# Editing a minibinder against a MaoC family protein

Target, a MaoC family protein: MENLYFEDFEVGMEFETAGRTVTEADIVNFAAISGDWNPIHTDKEFAKNTVFGERIAHGLLTLAIASGLITRMRLVEKTIVAYYGIEKLRFTKPVFIGDTIKATLKVVDREEREKYGIVTFEVSVIKQTGDVVLTYISKSAIKKKGE

Starting binder: SDDDNDPELELDLYYNDNGDIVFILEGRNRKGKTREARAEGLTAEKALKALLVFVAGADIVMAAKPSLKDAAFDALFDAVEEALS

The predicted pose of the binder on its target:
């Protein structure tokens, strides 16, 4: 997909990433780099006694994977100026080892600025069951054409 | 969620127009009581610490048995407020 400029985004446009299966290795690697070894993520026997009965992925790992899936669409690889942050971040359902997730994005707002434009995305991360596991609003500063 | 009564948690973490880091955590427990933890003008270090406390605590709230979710919810807010102070 070609890189898009600010003017290429219109409210109501939608995008969908590829799917990615979450593995035990993903969780172990994320625990190692983050330092978050809480047994709800890493101890199978402990997890049997949680409400879910099995280990769950870190919410932050799910967000990290979603960010990677979005980046791989290469919508703004050469046109992104800045990421302004995340709003209304919610972790709504668990992700289990073996679940496959993908992200959907919807353009919900756009605002022209002097040197760039701001595009606001509504992001939902869904797994193979149709369950939404994570939602947030993302604002990105994107180059205008001719910049 | 699996349970319509599950606690709800929502985080805003962004730079405002002045370039200040803004952190706003809002939640509603299983009994409908709300809490908010808010700070502006955070250092990057404090903002990162508060974020990590929130995401780890949110996982604990999600995994907790229903009878313990409100206690986990309160502990999460207490920890975030400490990280922001």
């Amino acid at each position: 997909m070609e890189n898009l400029y600010f003017e290429d985004f219109e409210v109501g446009m939608e995008f969908e990433t590829a799917g990615r299966t979450v593995t035990e290795a993903d969780i172990v690697n994320f625990a190692a780099i983050s330092g978050d070894w809480n047994p709800i993520h890493t101890d199978k026997e402990f997890a049997k006694n949680t409400v879910f009965g099995e280990r769950i992925a870190h919410g932050l790992l799910t967000l990290a994977i979603a960010s990677g899936l979005i980046t791989r669409m290469r919508l703004v690889e050469k046109t992104i100026v800045a990421y302004y942050g995340i709003e209304k971040l919610r972790f709504t359902k668990p992700v289990f080892i073996g679940d496959t997730i993908k992200a959907t994005l919807k353009v919900v707002d756009r605002e022209e600025r002097e040197k760039y434009g701001i595009v606001t995305f509504e992001v939902s991360v869904i797994k193979q069951t149709g369950d939404v596991v994570l939602t947030y609003i993302s604002k990105s500063a994107i180059k205008k054409k001719g910049e | 969620s699996d349970d319509d009564n599950d606690p709800e948690l929502e985080l805003d973490l962004y730079y405002n127009d002045n370039g200040d880091i803004v952190f706003i955590l809002e939640g509603r427990n299983r009994k409908g009581k709300t809490r908010e933890a808010r700070a502006e003008g955070l250092t990057a270090e404090k903002a990162l610490k508060a974020l990590l406390v929130f995401v780890a605590g949110a996982d604990i709230v999600m995994a907790a048995k229903p009878s313990l979710k409100d206690a986990a919810f309160d502990a999460l807010f207490d920890a975030v407020e400490e990280a922001l102070s």

All structures and effects described here came from a prediction model, and real binding may differ.

## The binder's first strand and first helix

Changing the binder's glutamate 10 to leucine weakened predicted affinity. Both side chains lay against the target's Lys88 and Arg90, but leucine has no negative charge, which probably made it a poorer neighbor for that basic pair.

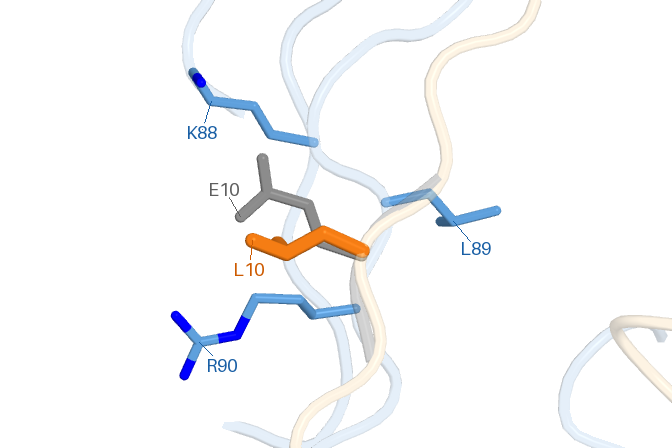
Glutamate 10 to leucine beside target Lys88 and Arg90, with the old side chain gray, the new one orange and target residues blue. These views use one predicted model apiece and draw its polar contacts as dashes; the text counts only contacts that most of the models share.

For serine 1 to tyrosine, alanine 56 to serine and aspartate 59 to serine, the model expected binding to fall sharply. It could no longer place the binder reliably. In the parent, the best design so far, Asp59 had hydrogen-bonded to the target's His41 and Gly59 backbone, despite the like charge of target Asp36 nearby. The other two positions had little or no contact, making Asp59 the likeliest loss.

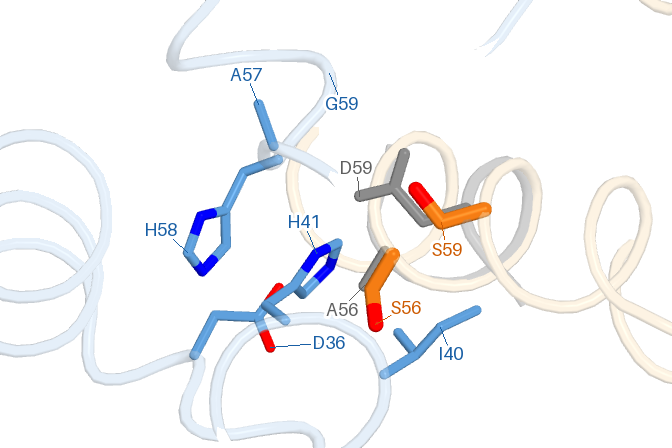
Aspartate 59 to serine and alanine 56 to serine near target Asp36, His41, His58 and Gly59.

Glutamate 10 to tryptophan, leucine 13 to phenylalanine and methionine 62 to glutamate sent predicted affinity far down. Met62 had nestled among the target's Phe52, Phe91, Thr92, Lys93 and Pro94, whereas glutamate reached only Phe52. A charge plausibly suited that largely nonpolar pocket badly, though Trp10 also lost touch with target Arg90.

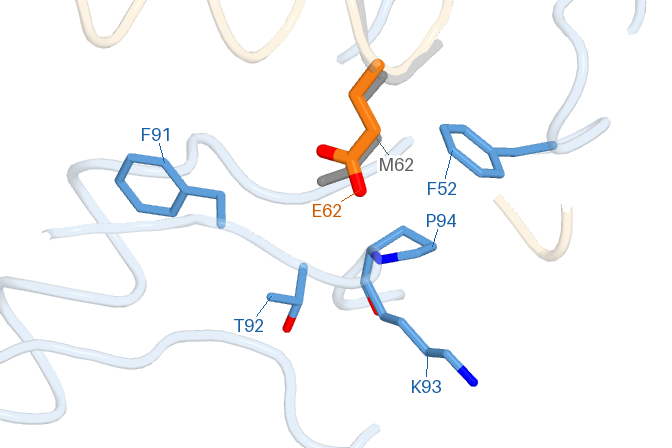
Methionine 62 to glutamate among target Phe52, Phe91, Thr92, Lys93 and Pro94.

Carrying aspartate 12 to serine and alanine 64 to serine, the modelled complex appeared more stable, and this variant became the parent. Ser12 kept the aspartate's contact with target Glu87 and its hydrogen bond to the Lys88 backbone. Removing an acid beside Glu87 may have eased repulsion, although a contribution from position 64, still only grazing target Val51, could not be excluded.

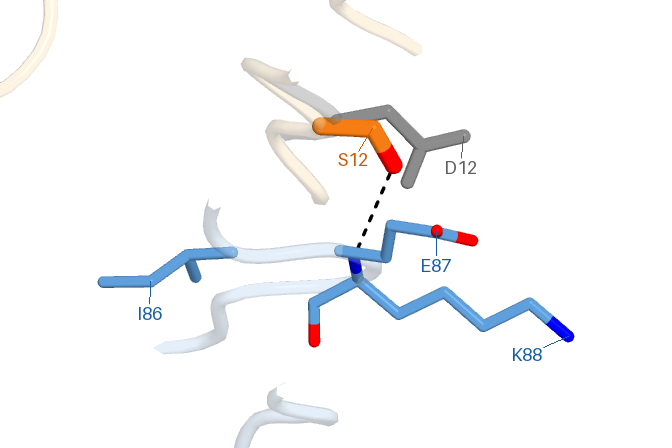
Aspartate 12 to serine beside target Glu87 and Lys88.

Given tyrosine 14 to phenylalanine, serine 67 to glutamate and alanine 75 to arginine, the binder was predicted to bind better, and all three edits were kept. Phe14 rested on target Glu87 as tyrosine had, while positions 67 and 75, in the second helix, made no lasting contact. The binder's Ala63 regained a contact with target Phe52, but the source of the improvement was unclear.

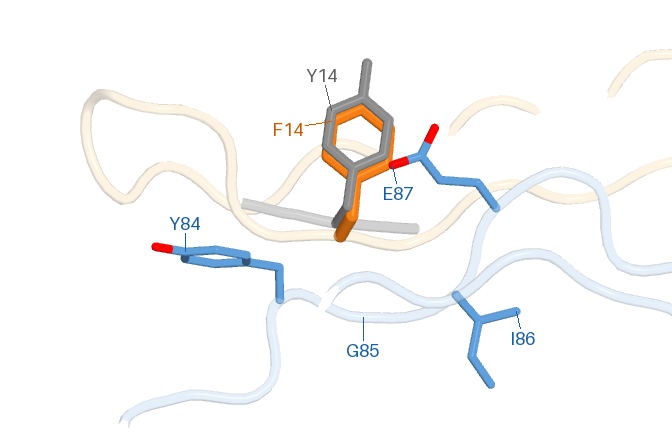
Tyrosine 14 to phenylalanine near target Gly85 and Glu87.

## The target's basic patch

Glutamate 10 to asparagine, phenylalanine 54 to tyrosine and lysine 65 to arginine together lowered predicted affinity. Asn10 touched target Arg90 but no longer Lys88. Tyr54 still met target Phe91 and Arg65 stayed peripheral, so suspicion again fell on the missing charge at position 10.

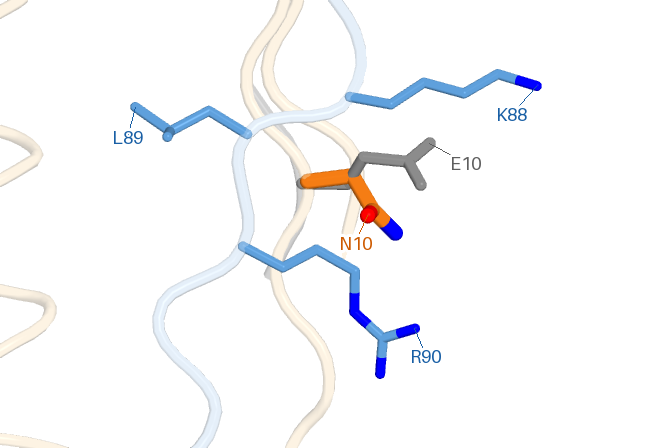
Glutamate 10 to asparagine beside target Lys88 and Arg90.

For glutamate 10 to aspartate, the model expected binding to hold, and the parent stayed. The shorter acid still touched target Lys88 and formed a salt bridge with Arg90, as did the binder's Glu8. Those bridges brought no net gain, but the result suggested that charge mattered more here than length.

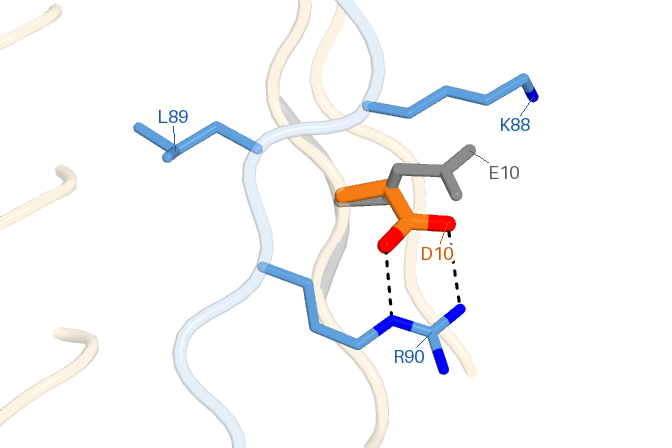
Aspartate replacing glutamate 10 beside target Lys88 and Arg90.

## Nonpolar contacts along the strand and helix

With leucine 11 to alanine and alanine 63 to leucine, computed affinity dropped steeply. Ala11 kept the backbone hydrogen bonds to target Lys88 and Leu89 but lost leucine's packing against Leu89. Leu63 gave up alanine's contact with target Ile40 and its backbone bond to Val51, and the binder's Asp59 lost its packing against target His41 and His58. Either edit could have been responsible.

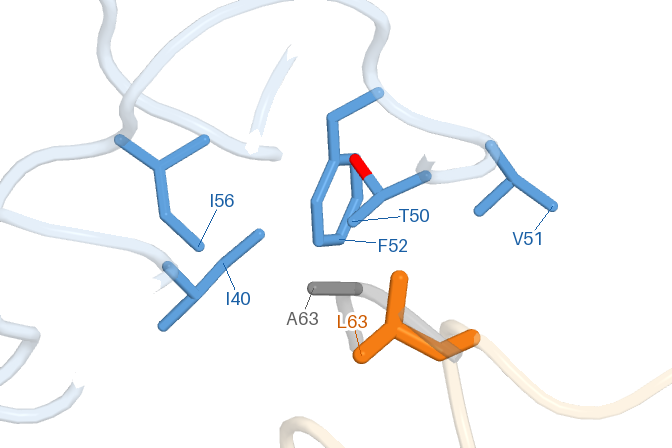
Alanine 63 to leucine near target Ile40, Thr50, Val51 and Phe52.

Carrying leucine 11 to arginine and methionine 62 to leucine, the predicted complex looked far less stable, with no dependable binding position. Arginine put a charge where leucine had met target Leu89, and branched leucine may have fitted the pocket by target Phe52 and Phe91 less well than flexible methionine.

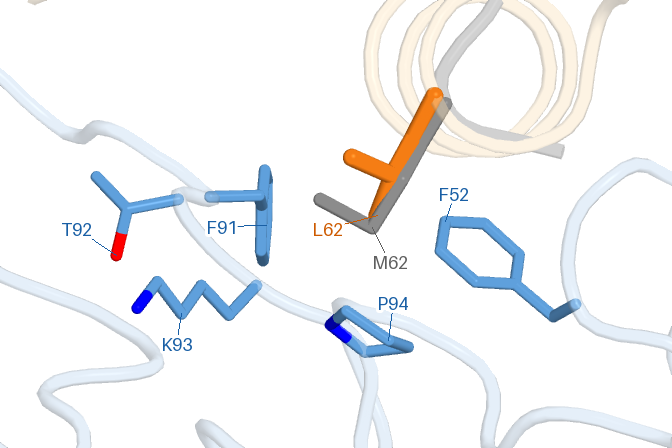
Methionine 62 to leucine among target Phe52, Phe91 and Pro94.

Given leucine 13 to valine, tyrosine 15 to asparagine and alanine 63 to leucine, the binder was expected to bind much worse. Positions 13 and 15 kept their backbone bonds to target Ile86 and Tyr84. Leu63 again lacked the bond to target Val51, and the binder's Asp59 again lost packing against the target histidines, along with its bond to Gly59. The repetition suggested that leucine's bulk unseated the helix.

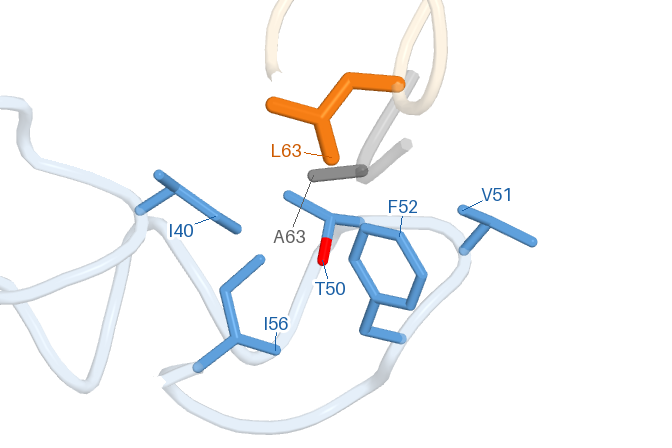
Alanine 63 to leucine near target Ile40, Val51 and Phe52.

Alanine 56 to methionine with alanine 63 to valine left predicted affinity about where it was, and neither was kept. Val63 preserved the backbone bond to target Val51 and also reached Ile56, while Met56 settled against target Asp36, which alanine had only brushed. Valine apparently fitted, but the extra packing earned nothing overall.

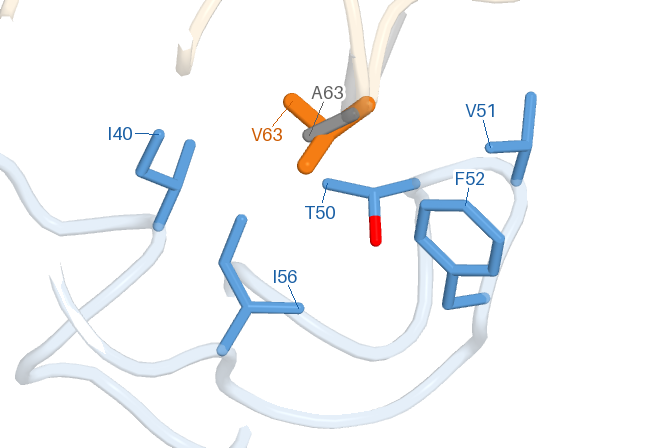
Alanine 63 to valine near target Ile40, Val51, Phe52 and Ile56.

For aspartate 2 to asparagine and leucine 11 to arginine, the model expected a severe fall in binding and found no convincing placement. Asp2 had formed a salt bridge with target Lys93, which asparagine cannot do. Still, both Arg11 variants had ended this way, pointing toward the charge beside target Leu89.

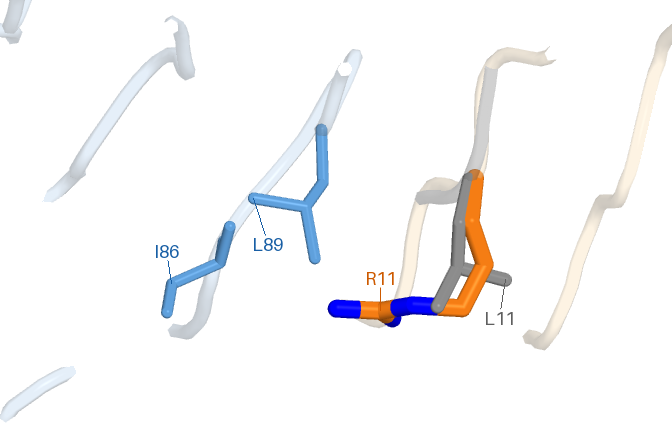
Leucine 11 to arginine beside target Ile86 and Leu89.

## The helix face and the paired strand

Aspartate 17 to glutamate, phenylalanine 54 to histidine and valine 55 to asparagine pushed predicted affinity far down, leaving the binder's position uncertain. Asp17 had scarcely reached target Arg113. Phe54 had packed against target Phe91, and Val55 against both Phe91 and Leu60, so polar groups facing this greasy surface were the more plausible cause.

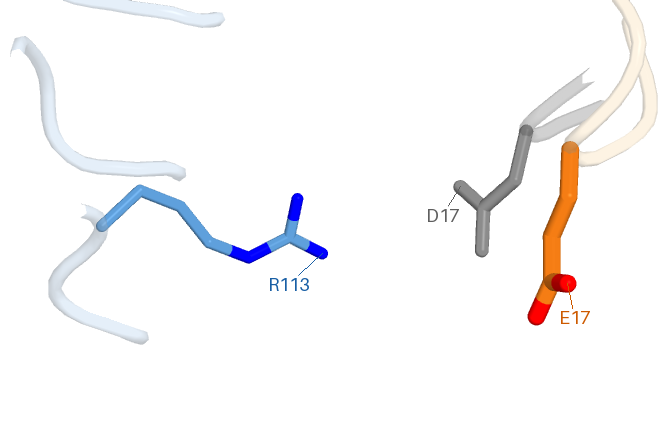
Aspartate 17 to glutamate near target Arg113, with the variant laid onto the parent's pose.

Carrying valine 55 to phenylalanine and valine 80 to isoleucine, the modelled complex appeared about as stable as the parent, which was retained. Phe55 added target Leu63 to valine's contacts, and position 80 stayed off the interface. The binder's Phe54 gained contact with target Leu89 while its Leu11 lost it, so packing seemed mainly to have been redistributed.

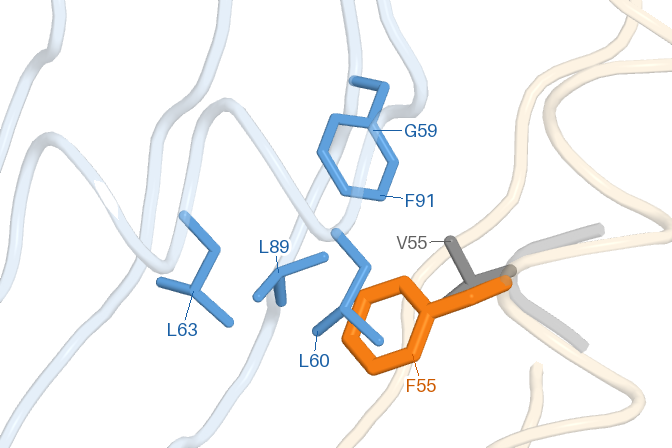
Valine 55 to phenylalanine near target Leu60, Leu63, Leu89 and Phe91.

Given leucine 11 to aspartate and serine 12 to leucine, the binder was predicted to bind far worse and could not be placed with confidence. Aspartate brought a charge to the nonpolar contact with target Leu89, while leucine removed the hydroxyl from a residue that had hydrogen-bonded to the target's Lys88 backbone. Both changes may have hurt.

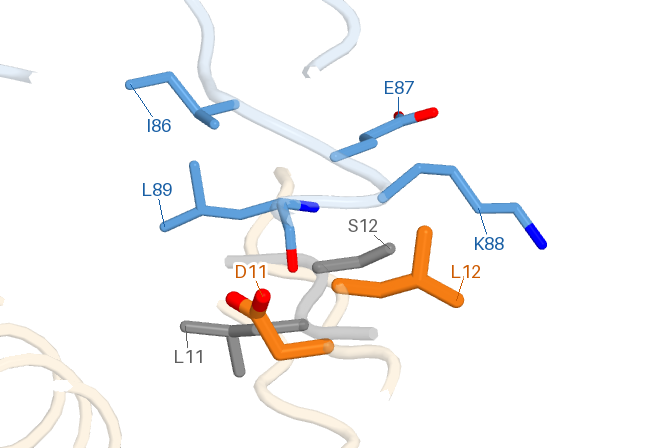
Leucine 11 to aspartate and serine 12 to leucine along target Ile86, Glu87, Lys88 and Leu89.

Serine 1 to aspartate, leucine 13 to valine and phenylalanine 14 to leucine reduced predicted affinity. Position 1 stayed clear of the target, Val13 still bonded to target Ile86 and Leu14 still touched Glu87. However, the binder's Tyr15 lost its backbone bond to target Tyr84, suggesting that this end of the strand pairing had loosened.

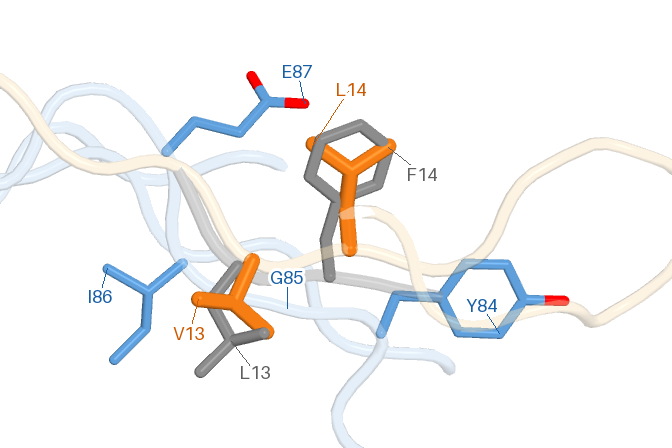
Phenylalanine 14 to leucine and leucine 13 to valine along target Tyr84, Ile86 and Glu87.

For valine 55 to glycine, the model expected binding to rise, and the edit was kept. Glycine only skimmed target Leu60 and Phe91, but the binder's Leu51 now met Leu60 and its Ala58 met Phe91. Glycine usually destabilizes helices, yet here removing the side chain may have let the helix settle closer, an option that bulky phenylalanine would not have offered.

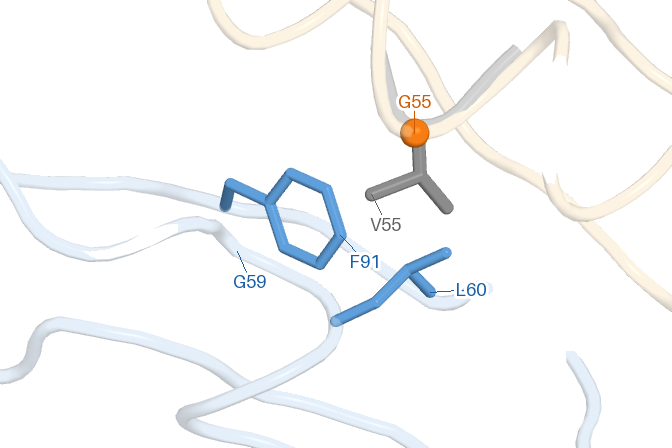
Valine 55 to glycine beside target Gly59, Leu60 and Phe91.

## What the predictions favor

The glycine variant was the best overall, with predicted binding far better than the start and a confidently modelled interface. It carried Ser12, Phe14, Gly55, Ser64, Glu67 and Arg75.

Final binder: SDDDNDPELELSLFYNDNGDIVFILEGRNRKGKTREARAEGLTAEKALKALLVFGAGADIVMASKPELKDAAFDRLFDAVEEALS

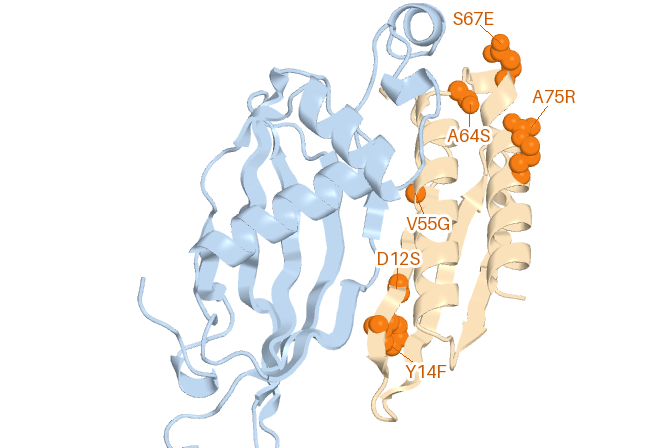
The final complex, with the target pale blue, the binder pale orange and side chains that differ from the start as orange spheres.

The predictions favored a binder strand, residues 11 to 15, paired backbone to backbone with target Tyr84, Ile86, Lys88 and Leu89. Along it they preferred an acid at position 10 facing target Lys88 and Arg90, leucine at 11 against Leu89, and probably serine at 12 and phenylalanine at 14 beside Glu87.

On the binder's helix, they favored nonpolar Leu51, Phe54 and Ala58 covering target Leu60 and Phe91, with glycine making room at 55. The best design also retained Asp59 bonded to target His41 and Gly59, Met62 in the pocket by target Phe52 and Pro94, and a small residue at 63 bonded to the target's Val51 backbone.

The changes to avoid appeared to be losing the acid at binder position 10 or 59, charge at 11 or 62, polar side chains at 54 and 55, and leucine at 63. Apart from position 10, those warnings rested on combined edits and were less certain.